An arginine stands at the heart of this site on the HSR domain of mouse autoimmune regulator. It projects from a helix, with hydrophobic residues and several aspartates nearby. Our binder is an antibody Fv, numbered sequentially along each chain. Its residues carry the prefix VH or VL, and those without a prefix belong to the target.

Here is the target: MAGGDGMLRRLLRLHRTEIAVAIDSAFPLLHALADHDVVPEDKFQETLRLKEKEGCPQAFHALLSWLLTRDSGAILDFWRILFKDYNLERYSRLHSILDGFPKDVD

And here is our starting antibody: VH: QVQLQQSGPRLVRPSQTLSLTCAISGDSINNLFIEWSWIRQSPSRGLEWLGRTYKRSSWKNYYAVSVKSRITVNPDTSRNQFTLQLNSVTPEDTALYYCARDRLVIFRYGVIDYWGQGTLVTVSS VL: QSALTQPASVSGSPGQSITISCTGTSSDVGRLNYVSWYQQHPDKAPKVLLYDVSRRASGVSSRFSGSKSGNTASLTISGLQAEDQADYHCSSYTSSDLLVFGGGTKLTVL

Folding the sequences together gives this model.
Amino acid sequence: MAGGDGMLRRLLRLHRTEIAVAIDSAFPLLHALADHDVVPEDKFQETLRLKEKEGCPQAFHALLSWLLTRDSGAILDFWRILFKDYNLERYSRLHSILDGFPKDVD
Amino acid sequence: QVQLQQSGPRLVRPSQTLSLTCAISGDSINNLFIEWSWIRQSPSRGLEWLGRTYKRSSWKNYYAVSVKSRITVNPDTSRNQFTLQLNSVTPEDTALYYCARDRLVIFRYGVIDYWGQGTLVTVSS
Amino acid sequence: QSALTQPASVSGSPGQSITISCTGTSSDVGRLNYVSWYQQHPDKAPKVLLYDVSRRASGVSSRFSGSKSGNTASLTISGLQAEDQADYHCSSYTSSDLLVFGGGTKLTVL
């Protein structure tokens, strides 16, 4: 039940709001998600429109809520892209989320 | 437990396509947390990562810049294996070729924890 | 073409400690955000020793340790033994998630 797949989705649900609040600009996170086919074009445009109407945190909360309905591969790609160096540098509050992730047990 | 068994020709003529296969036992090619790589080794260049394939929503590929125009790495999910194709080879492609299992660590990067037995491929006329 | 520079060879006597360096030489890899070390005996495939700079793989002796300072990562082998004679390779990733290896270091135990 709690394999790496289920854990990734649970962590996204747990941290959804914390992530959304940390994202104060659509670039570069949204564009990277589109480049890697995590976010299709229609969802990309919808998120940009919602950002202008409601603000960036609300738009990203909606995007992450949508992402929770996607397959496990999409969710894994989301986490990998979120923690790319340029996103960690741009959105410094993400470091605390990364630090709380399970470490590899070896 | 996990074993990567390589097969393919050991002699290839210049301008032809080098093709190798890596059969996986003890794991699934669809394993979400594994990326499947090809790496080669030569005295002049040492270890050189060539590329990888892995499954997310769809199959993804990343290739080293040096070979990007000539390389294809393909999964074969029905046989639980993956292949390397390197087009237009020259004698500089002579090397010991390994397939490898790249296990993701904390979602950011991977570590190669299993290697195939290696295939010495000679490119010569 | 290697973005990671290692000394071609190092040597040491049994019981001593030695250090092998791995220096990032390009803007893309030089931050060494992630570093792994592999040991390779003659005619065998490499075997992982360390990953994420300092984490030991399962079954690897605590004589092997890793560290990083600036753009240089280090593998230290304490209590050097004859079986430590091998090639050692570092690896890291580019910002585009491409894996790169250092040129390798031959360790001789005298």
């Amino acid at each position: 039940m709690a394999g790496g797949d289920g854990m990734l989705r649970r962590l996204l649900r747990l941290h959804r709001t914390e992530i959304a609040v940390a994202i104060d600009s659509a670039f570069p996170l949204l564009h990277a998600l589109a480049d890697h086919d995590v976010v299709p074009e229609d969802k990309f445009q919808e998120t940009l429109r919602l950002k202008e109407k409601e603000g960036c945190p609300q738009a990203f909360h909606a995007l992450l809520s949508w992402l929770l309905t996607r397959d496990s591969g999409a969710i894994l790609d989301f986490w990998r892209i979120l923690f790319k160096d340029y996103n960690l540098e741009r959105y410094s509050r993400l470091h605390s989320i990364l630090d709380g992730f399970p470490k590899d047990v070896d | 437990q996990v074993q990567l068994q390589q097969s393919g020709p050991r002699l290839v003529r210049p301008s032809q396509t080098l093709s190798l296969t890596c059969a996986i036992s003890g794991d699934s090619i669809n394993n979400l947390f594994i990326e499947w790589s090809w790496i080669r080794q030569s005295p002049s260049r040492g270890l050189e990562w060539l590329g990888r394939t892995y499954k997310r929503s769809s199959w993804k590929n990343y290739y080293a810049v040096s070979v990007k125009s000539r390389i294809t790495v393909n999964p074969d999910t029905s046989r639980n294996q993956f292949t390397l194709q390197l087009n237009s080879v020259t004698p500089e492609d002579t090397a010991l070729y390994y397939c490898a299992r790249d296990r993701l660590v904390i979602f950011r990067y991977g570590v190669i924890d299993y290697w195939g037995q290696g295939t010495l491929v000679t490119v010569s006329s | 073409q290697s973005a990671l520079t290692q000394p071609a060879s190092v040597s040491g006597s049994p019981g001593q400690s030695i250090t092998i360096s791995c220096t990032g030489t390009s803007s893309d890899v030089g931050r060494l955000n992630y570093v792994s070390w592999y040991q390779q005996h003659p005619d065998k495939a490499p075997k992982v020793l360390l990953y994420d700079v300092s984490r030991r793989a399962s079954g690897v002796s605590s004589r092997f340790s890793g560290s990083k300072s600036g753009n240089t990562a280090s593998l230290t082998i304490s209590g050097l033994q004859a079986e430590d004679q091998a090639d050692y390779h570092c690896s890291s990733y580019t910002s585009s998630d491409l894996l790169v290896f250092g040129g390798g270091t031959k360790l001789t135990v005298l």

Every structure and effect we discuss is computed, not measured. We compare each mutant with the parent, meaning the best design so far.

## Mutant 1: three loops

We begin with VH K55Y, VH V105I, VH I106R and VL R55K, which together are predicted to be neutral. In CDR-H3, VH R106 reaches L98 and hydrogen bonds to its backbone, but puts a positive charge beside K103, where the isoleucine simply packed. VH I105 loses the valine's contact with D104, VL K55 in CDR-L2 loosens its hold on K103, and VH 55 in CDR-H2 stays unengaged. Gains and losses seem to cancel, and we keep the parent.

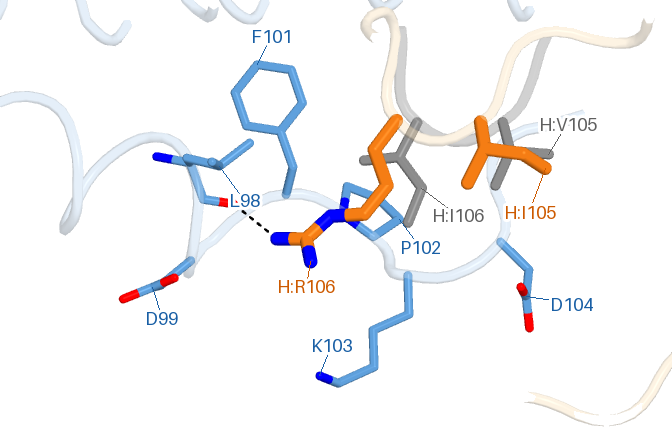
VH I106R and VH V105I near L98, K103 and D104, with old side chains gray, new ones orange and target residues blue. Only one of the repeated predictions is pictured each time, with dashes for its possible hydrogen bonds; the text counts only contacts that most of the models share.

## Mutant 2: VL 57

VL A57P leaves the modelled interaction about the same. Neither residue at this CDR-L2 position makes steady contact with the target. Elsewhere, VH K60 switches its salt bridge from D77 to D37. The parent stays.

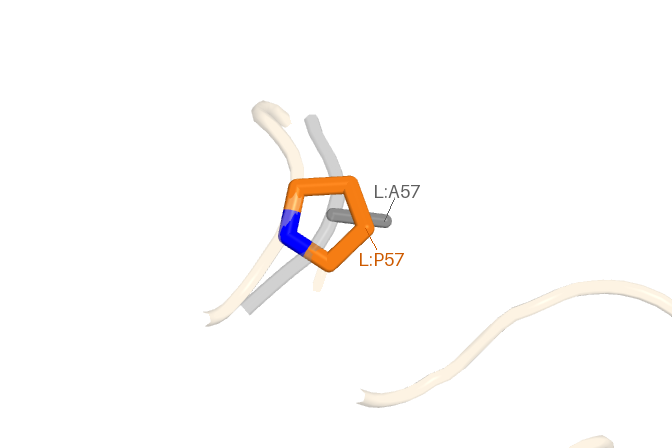
VL A57P, with the old binder overlaid on the new pose and no target residue close enough to draw.

## Mutant 3: across the VH loops

Combining VH I34S, VH R56Y, VH S57D and VH I106N is computed to be highly unfavorable. In the parent's CDR-H2, VH R56 lies against G73 and L76 and forms a salt bridge with D77, while VH S57 hydrogen bonds to D71. Removing a positive charge and adding a negative one plausibly suits this acidic patch badly. But the mutant cannot be placed reliably, so we discard it without singling out a cause.

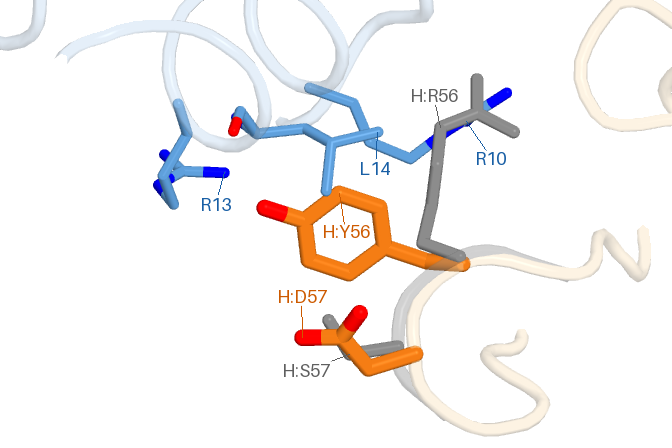
VH R56Y and VH S57D with R10, R13 and L14, the old binder overlaid on the new pose.

## Mutant 4: VH 106

The calculation is indifferent to VH I106G, so the parent stands. Isoleucine rests against K103, whereas glycine only grazes that stretch of the target's tail. Apparently this side chain is dispensable.

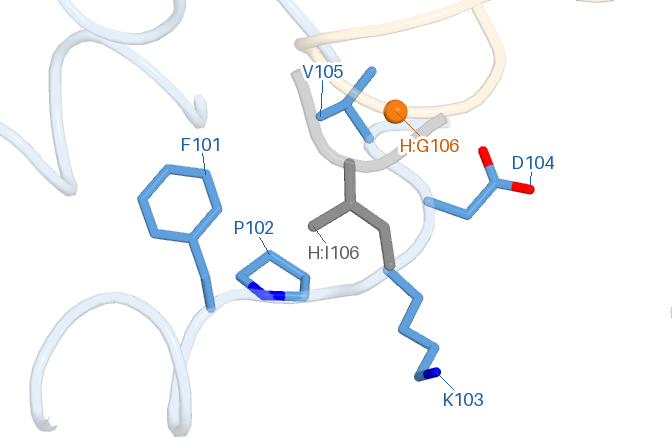
VH I106G beside target residues F101 through V105.

## Mutant 5: VH 57

VH S57K is predicted to be neutral. The hydrogen bond to D71 disappears and the antibody shifts, bringing VH I106 against L8 and F101. Those contacts may compensate, but we retain serine.

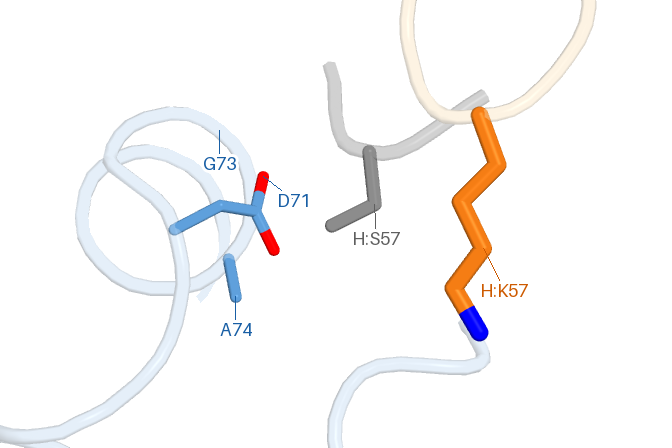
VH S57K near D71, G73 and A74.

## Mutant 6: both chains

With VH R56Y, VH I106F, VL N33S and VL D97N, the modelled interaction gets far weaker. No dependable pose emerges, so we can only ask what the replaced residues did. Besides VH R56 pairing with D77 and VH I106 touching K103, VL N33 in CDR-L1 hydrogen bonds to D85, and VL D97 in CDR-L3 forms a salt bridge with K84. Disturbing these together may be too much, and the parent remains.

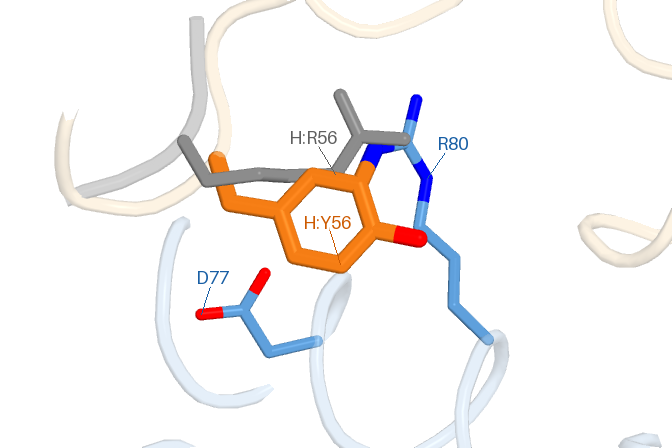
VH R56Y with D77 and R80, the old binder overlaid on the new pose.

## Mutant 7: four loops

The set VH E35Y's neighbor in chemistry, VH E35W, forms with VH R56Y, VH I106R and VL N33S is strongly disfavored by the calculation. It removes the salt bridges from VH E35 to R80, our central arginine, and from VH R56 to D77, and leaves the antibody's placement uncertain. We set it aside. VH R56Y is common to every large loss so far, though always in company.

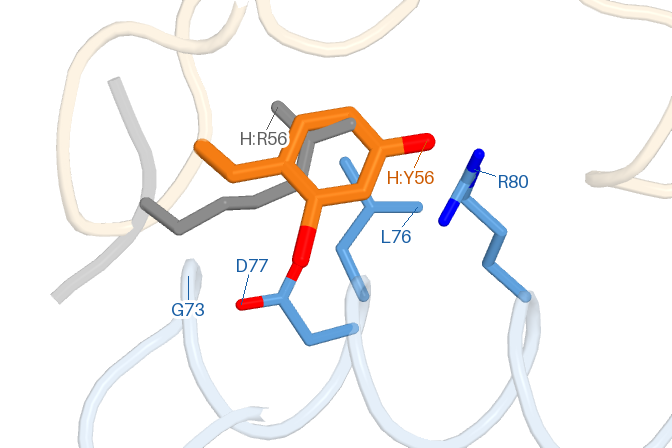
VH R56Y with G73, L76, D77 and R80.

## Mutant 8: VH 35

VH E35Y on its own is predicted to be beneficial. This CDR-H1 residue trades its salt bridge with R80 for a hydrogen bond. Why might that help? VH R52 no longer sits close to the like charge of R80, VH L32 gains contact with G73, and VH I106 reaches F101 and P102. Tyrosine may therefore give R80 a polar partner while letting its surroundings fit better. This becomes the parent.

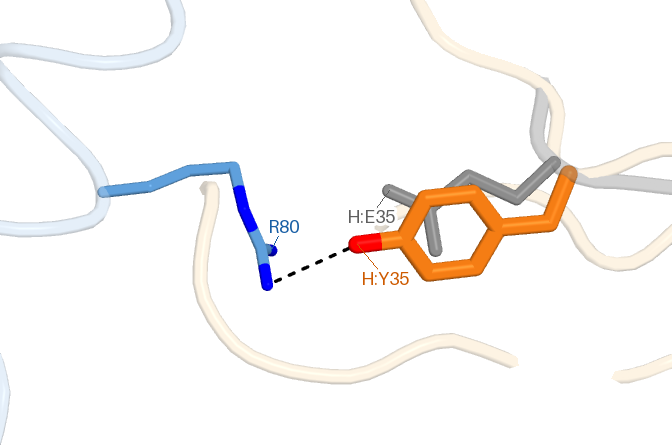
VH E35Y beside R80.

## Mutant 9: VH 110

VH G110S makes little difference to the modelled interaction. Neither residue at this CDR-H3 position steadily touches the target. VH R108 gains a hydrogen bond to the backbone of F83, while VH I106 slips off F101 and P102, perhaps an even exchange. The parent is unchanged.

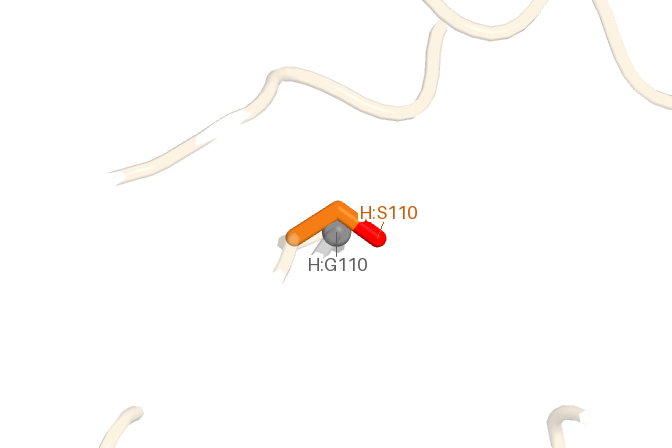
VH G110S, with no target residue close enough to draw.

## Mutant 10: loops and framework

Together, VH R56S, VH S57Q, VH F107S and VL Y51K are predicted to be severely deleterious. In the parent, VH F107 of CDR-H3 nestles among L8, F83 and F101, and the framework residue VL Y51 hydrogen bonds to D104. Serine is unlikely to replace a phenyl ring on that hydrophobic patch. However, the partners of D77 and D71 change too, and without a trustworthy pose we cannot apportion the loss. We keep the parent.

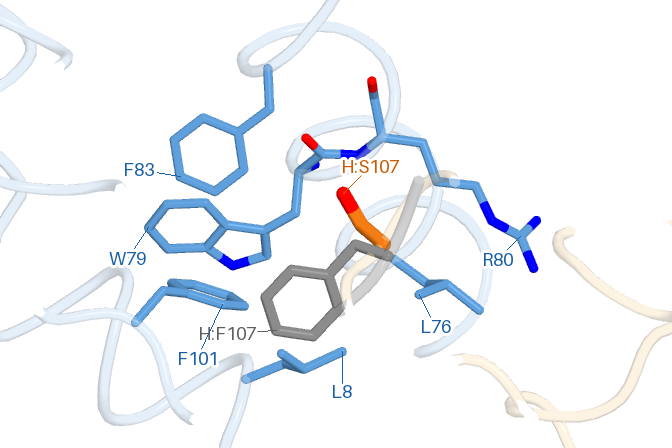
VH F107S among L8, L76, W79, R80, F83 and F101.

## Mutant 11: VH 32

VH L32V makes the modelled interaction much weaker. This CDR-H1 leucine lies against D5, S72 and G73, and with valine the antibody finds no convincing position. Valine is shorter and branches nearer the backbone, so it may fall short of that surface or reshape the loop. Here one conservative mutation accounts for the whole loss, and leucine stays.

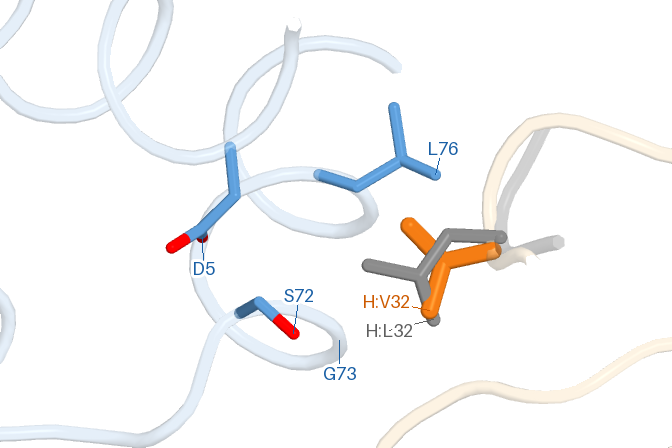
VH L32V near D5, S72, G73 and L76.

## Mutant 12: VL 57 revisited

On the current parent, VL A57P is computed to be neutral and is not adopted. The position still has no steady target contact. CDR-H3 gains hydrogen bonds to the backbones of F83 and V105, but gives up packing against R80, F101 and P102.

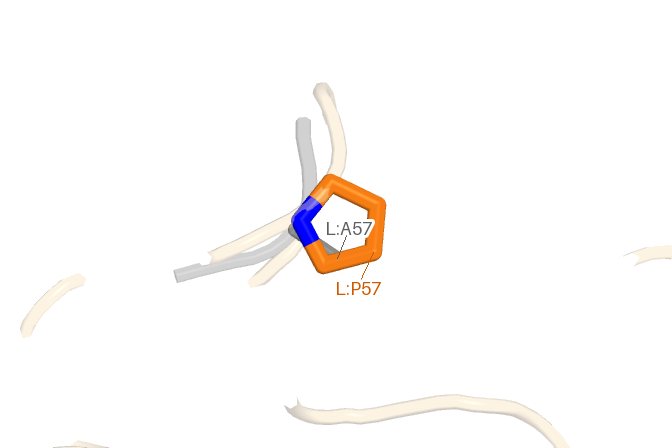
VL A57P, with no target residue within drawing range.

## Mutant 13: CDR-H3 and CDR-L2

Now take VH L104M, VH I106S, VH G110S and VL A57P, a combination favored by the calculation. At VH 104, leucine touches R80, while the longer, more flexible methionine spans both L76 and R80. VH S106 gives up the isoleucine's packing along F101 to K103, and VH S110 and VL P57 make no steady contact. Methionine is a tempting explanation, since those last two mutations are neutral alone, but nothing isolates it. All four pass into the new parent.

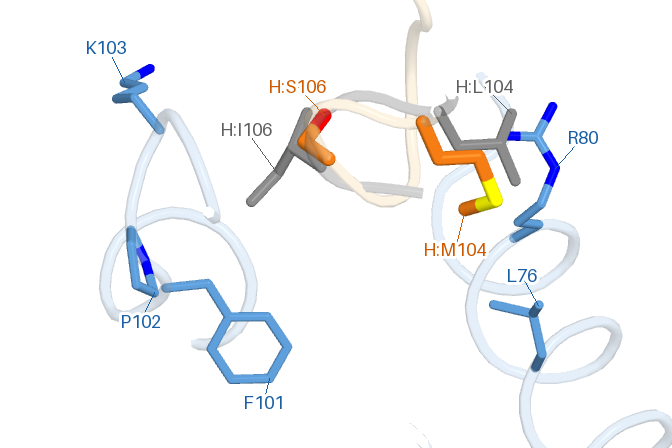
VH L104M and VH I106S with L76, R80, F101, P102 and K103.

## Mutant 14: VH 109

With VH Y109D, the modelled interaction gets slightly stronger. The CDR-H3 tyrosine only brushes K103, and the aspartate has no steady target partner, so direct contacts don't explain the gain. It may be indirect: VH R103 recovers its salt bridge with D104, and VH V105 forms a backbone hydrogen bond to the same residue. We carry this mutation forward.

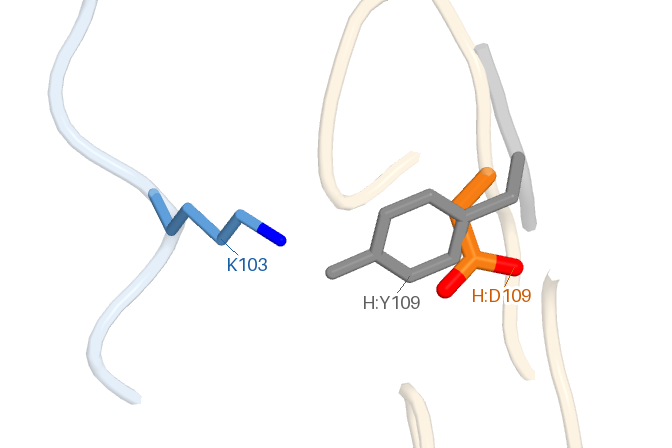
VH Y109D near K103.

## Mutant 15: VH and VL loops

VH R56F, VH M104Y, VH S106V and VL N33H are jointly computed to be very unfavorable. The last two replace residues that hardly touch the target, so suspicion falls on the first two. Phenylalanine cannot form a salt bridge with D77, and tyrosine may crowd L76 and R80 where methionine fits. The pose is too uncertain to confirm either idea, and the parent stays.

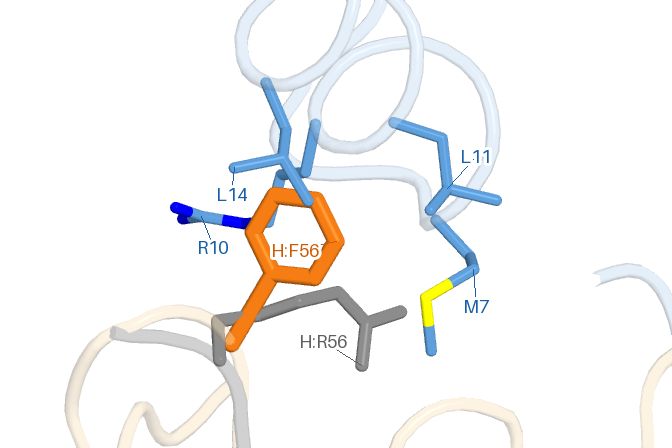
VH R56F with M7, R10, L11 and L14, the old binder overlaid on the new pose.

## What this target wants

The best design overall is mutant 14, carrying VH E35Y, VH L104M, VH I106S, VH Y109D, VH G110S and VL A57P. Its interface is modelled with confidence, and its predicted interaction is far stronger than at the start.

Here is its sequence: VH: QVQLQQSGPRLVRPSQTLSLTCAISGDSINNLFIYWSWIRQSPSRGLEWLGRTYKRSSWKNYYAVSVKSRITVNPDTSRNQFTLQLNSVTPEDTALYYCARDRMVSFRDSVIDYWGQGTLVTVSS VL: QSALTQPASVSGSPGQSITISCTGTSSDVGRLNYVSWYQQHPDKAPKVLLYDVSRRPSGVSSRFSGSKSGNTASLTISGLQAEDQADYHCSSYTSSDLLVFGGGTKLTVL

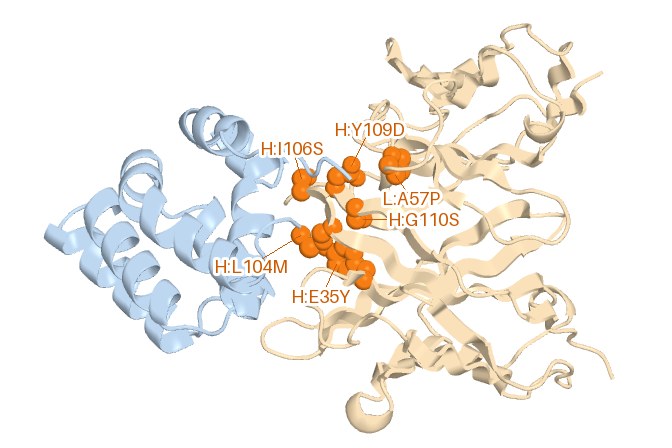
The final complex, with the target pale blue, the binder pale orange and side chains that differ from the start as orange spheres.

Around R80, the predictions favor uncharged partners: a hydrogen-bonding tyrosine at VH 35 and, less certainly, a flexible methionine at VH 104. They favor hydrophobic cover nearby, with leucine at VH 32 against S72 and G73, and phenylalanines at VH 33 and VH 107 over L8 and L76, the latter also reaching W79, F83 and F101.

Around that core, the favored design matches charges. VH R56 and VH K60 meet D77, VH R108 meets D85, and VH R103 meets D104, while VL D52 and VL D97 pair with K103 and K84, respectively.

There appears to be room for variation at VH 57, VH 106, VH 110 and VL 57. The predictions argue against shortening VH L32 to valine, and suggest caution over losing the ring of VH F107. They also favor keeping arginine at VH 56: although it is never changed alone, every mutant that replaces it is computed to be far worse.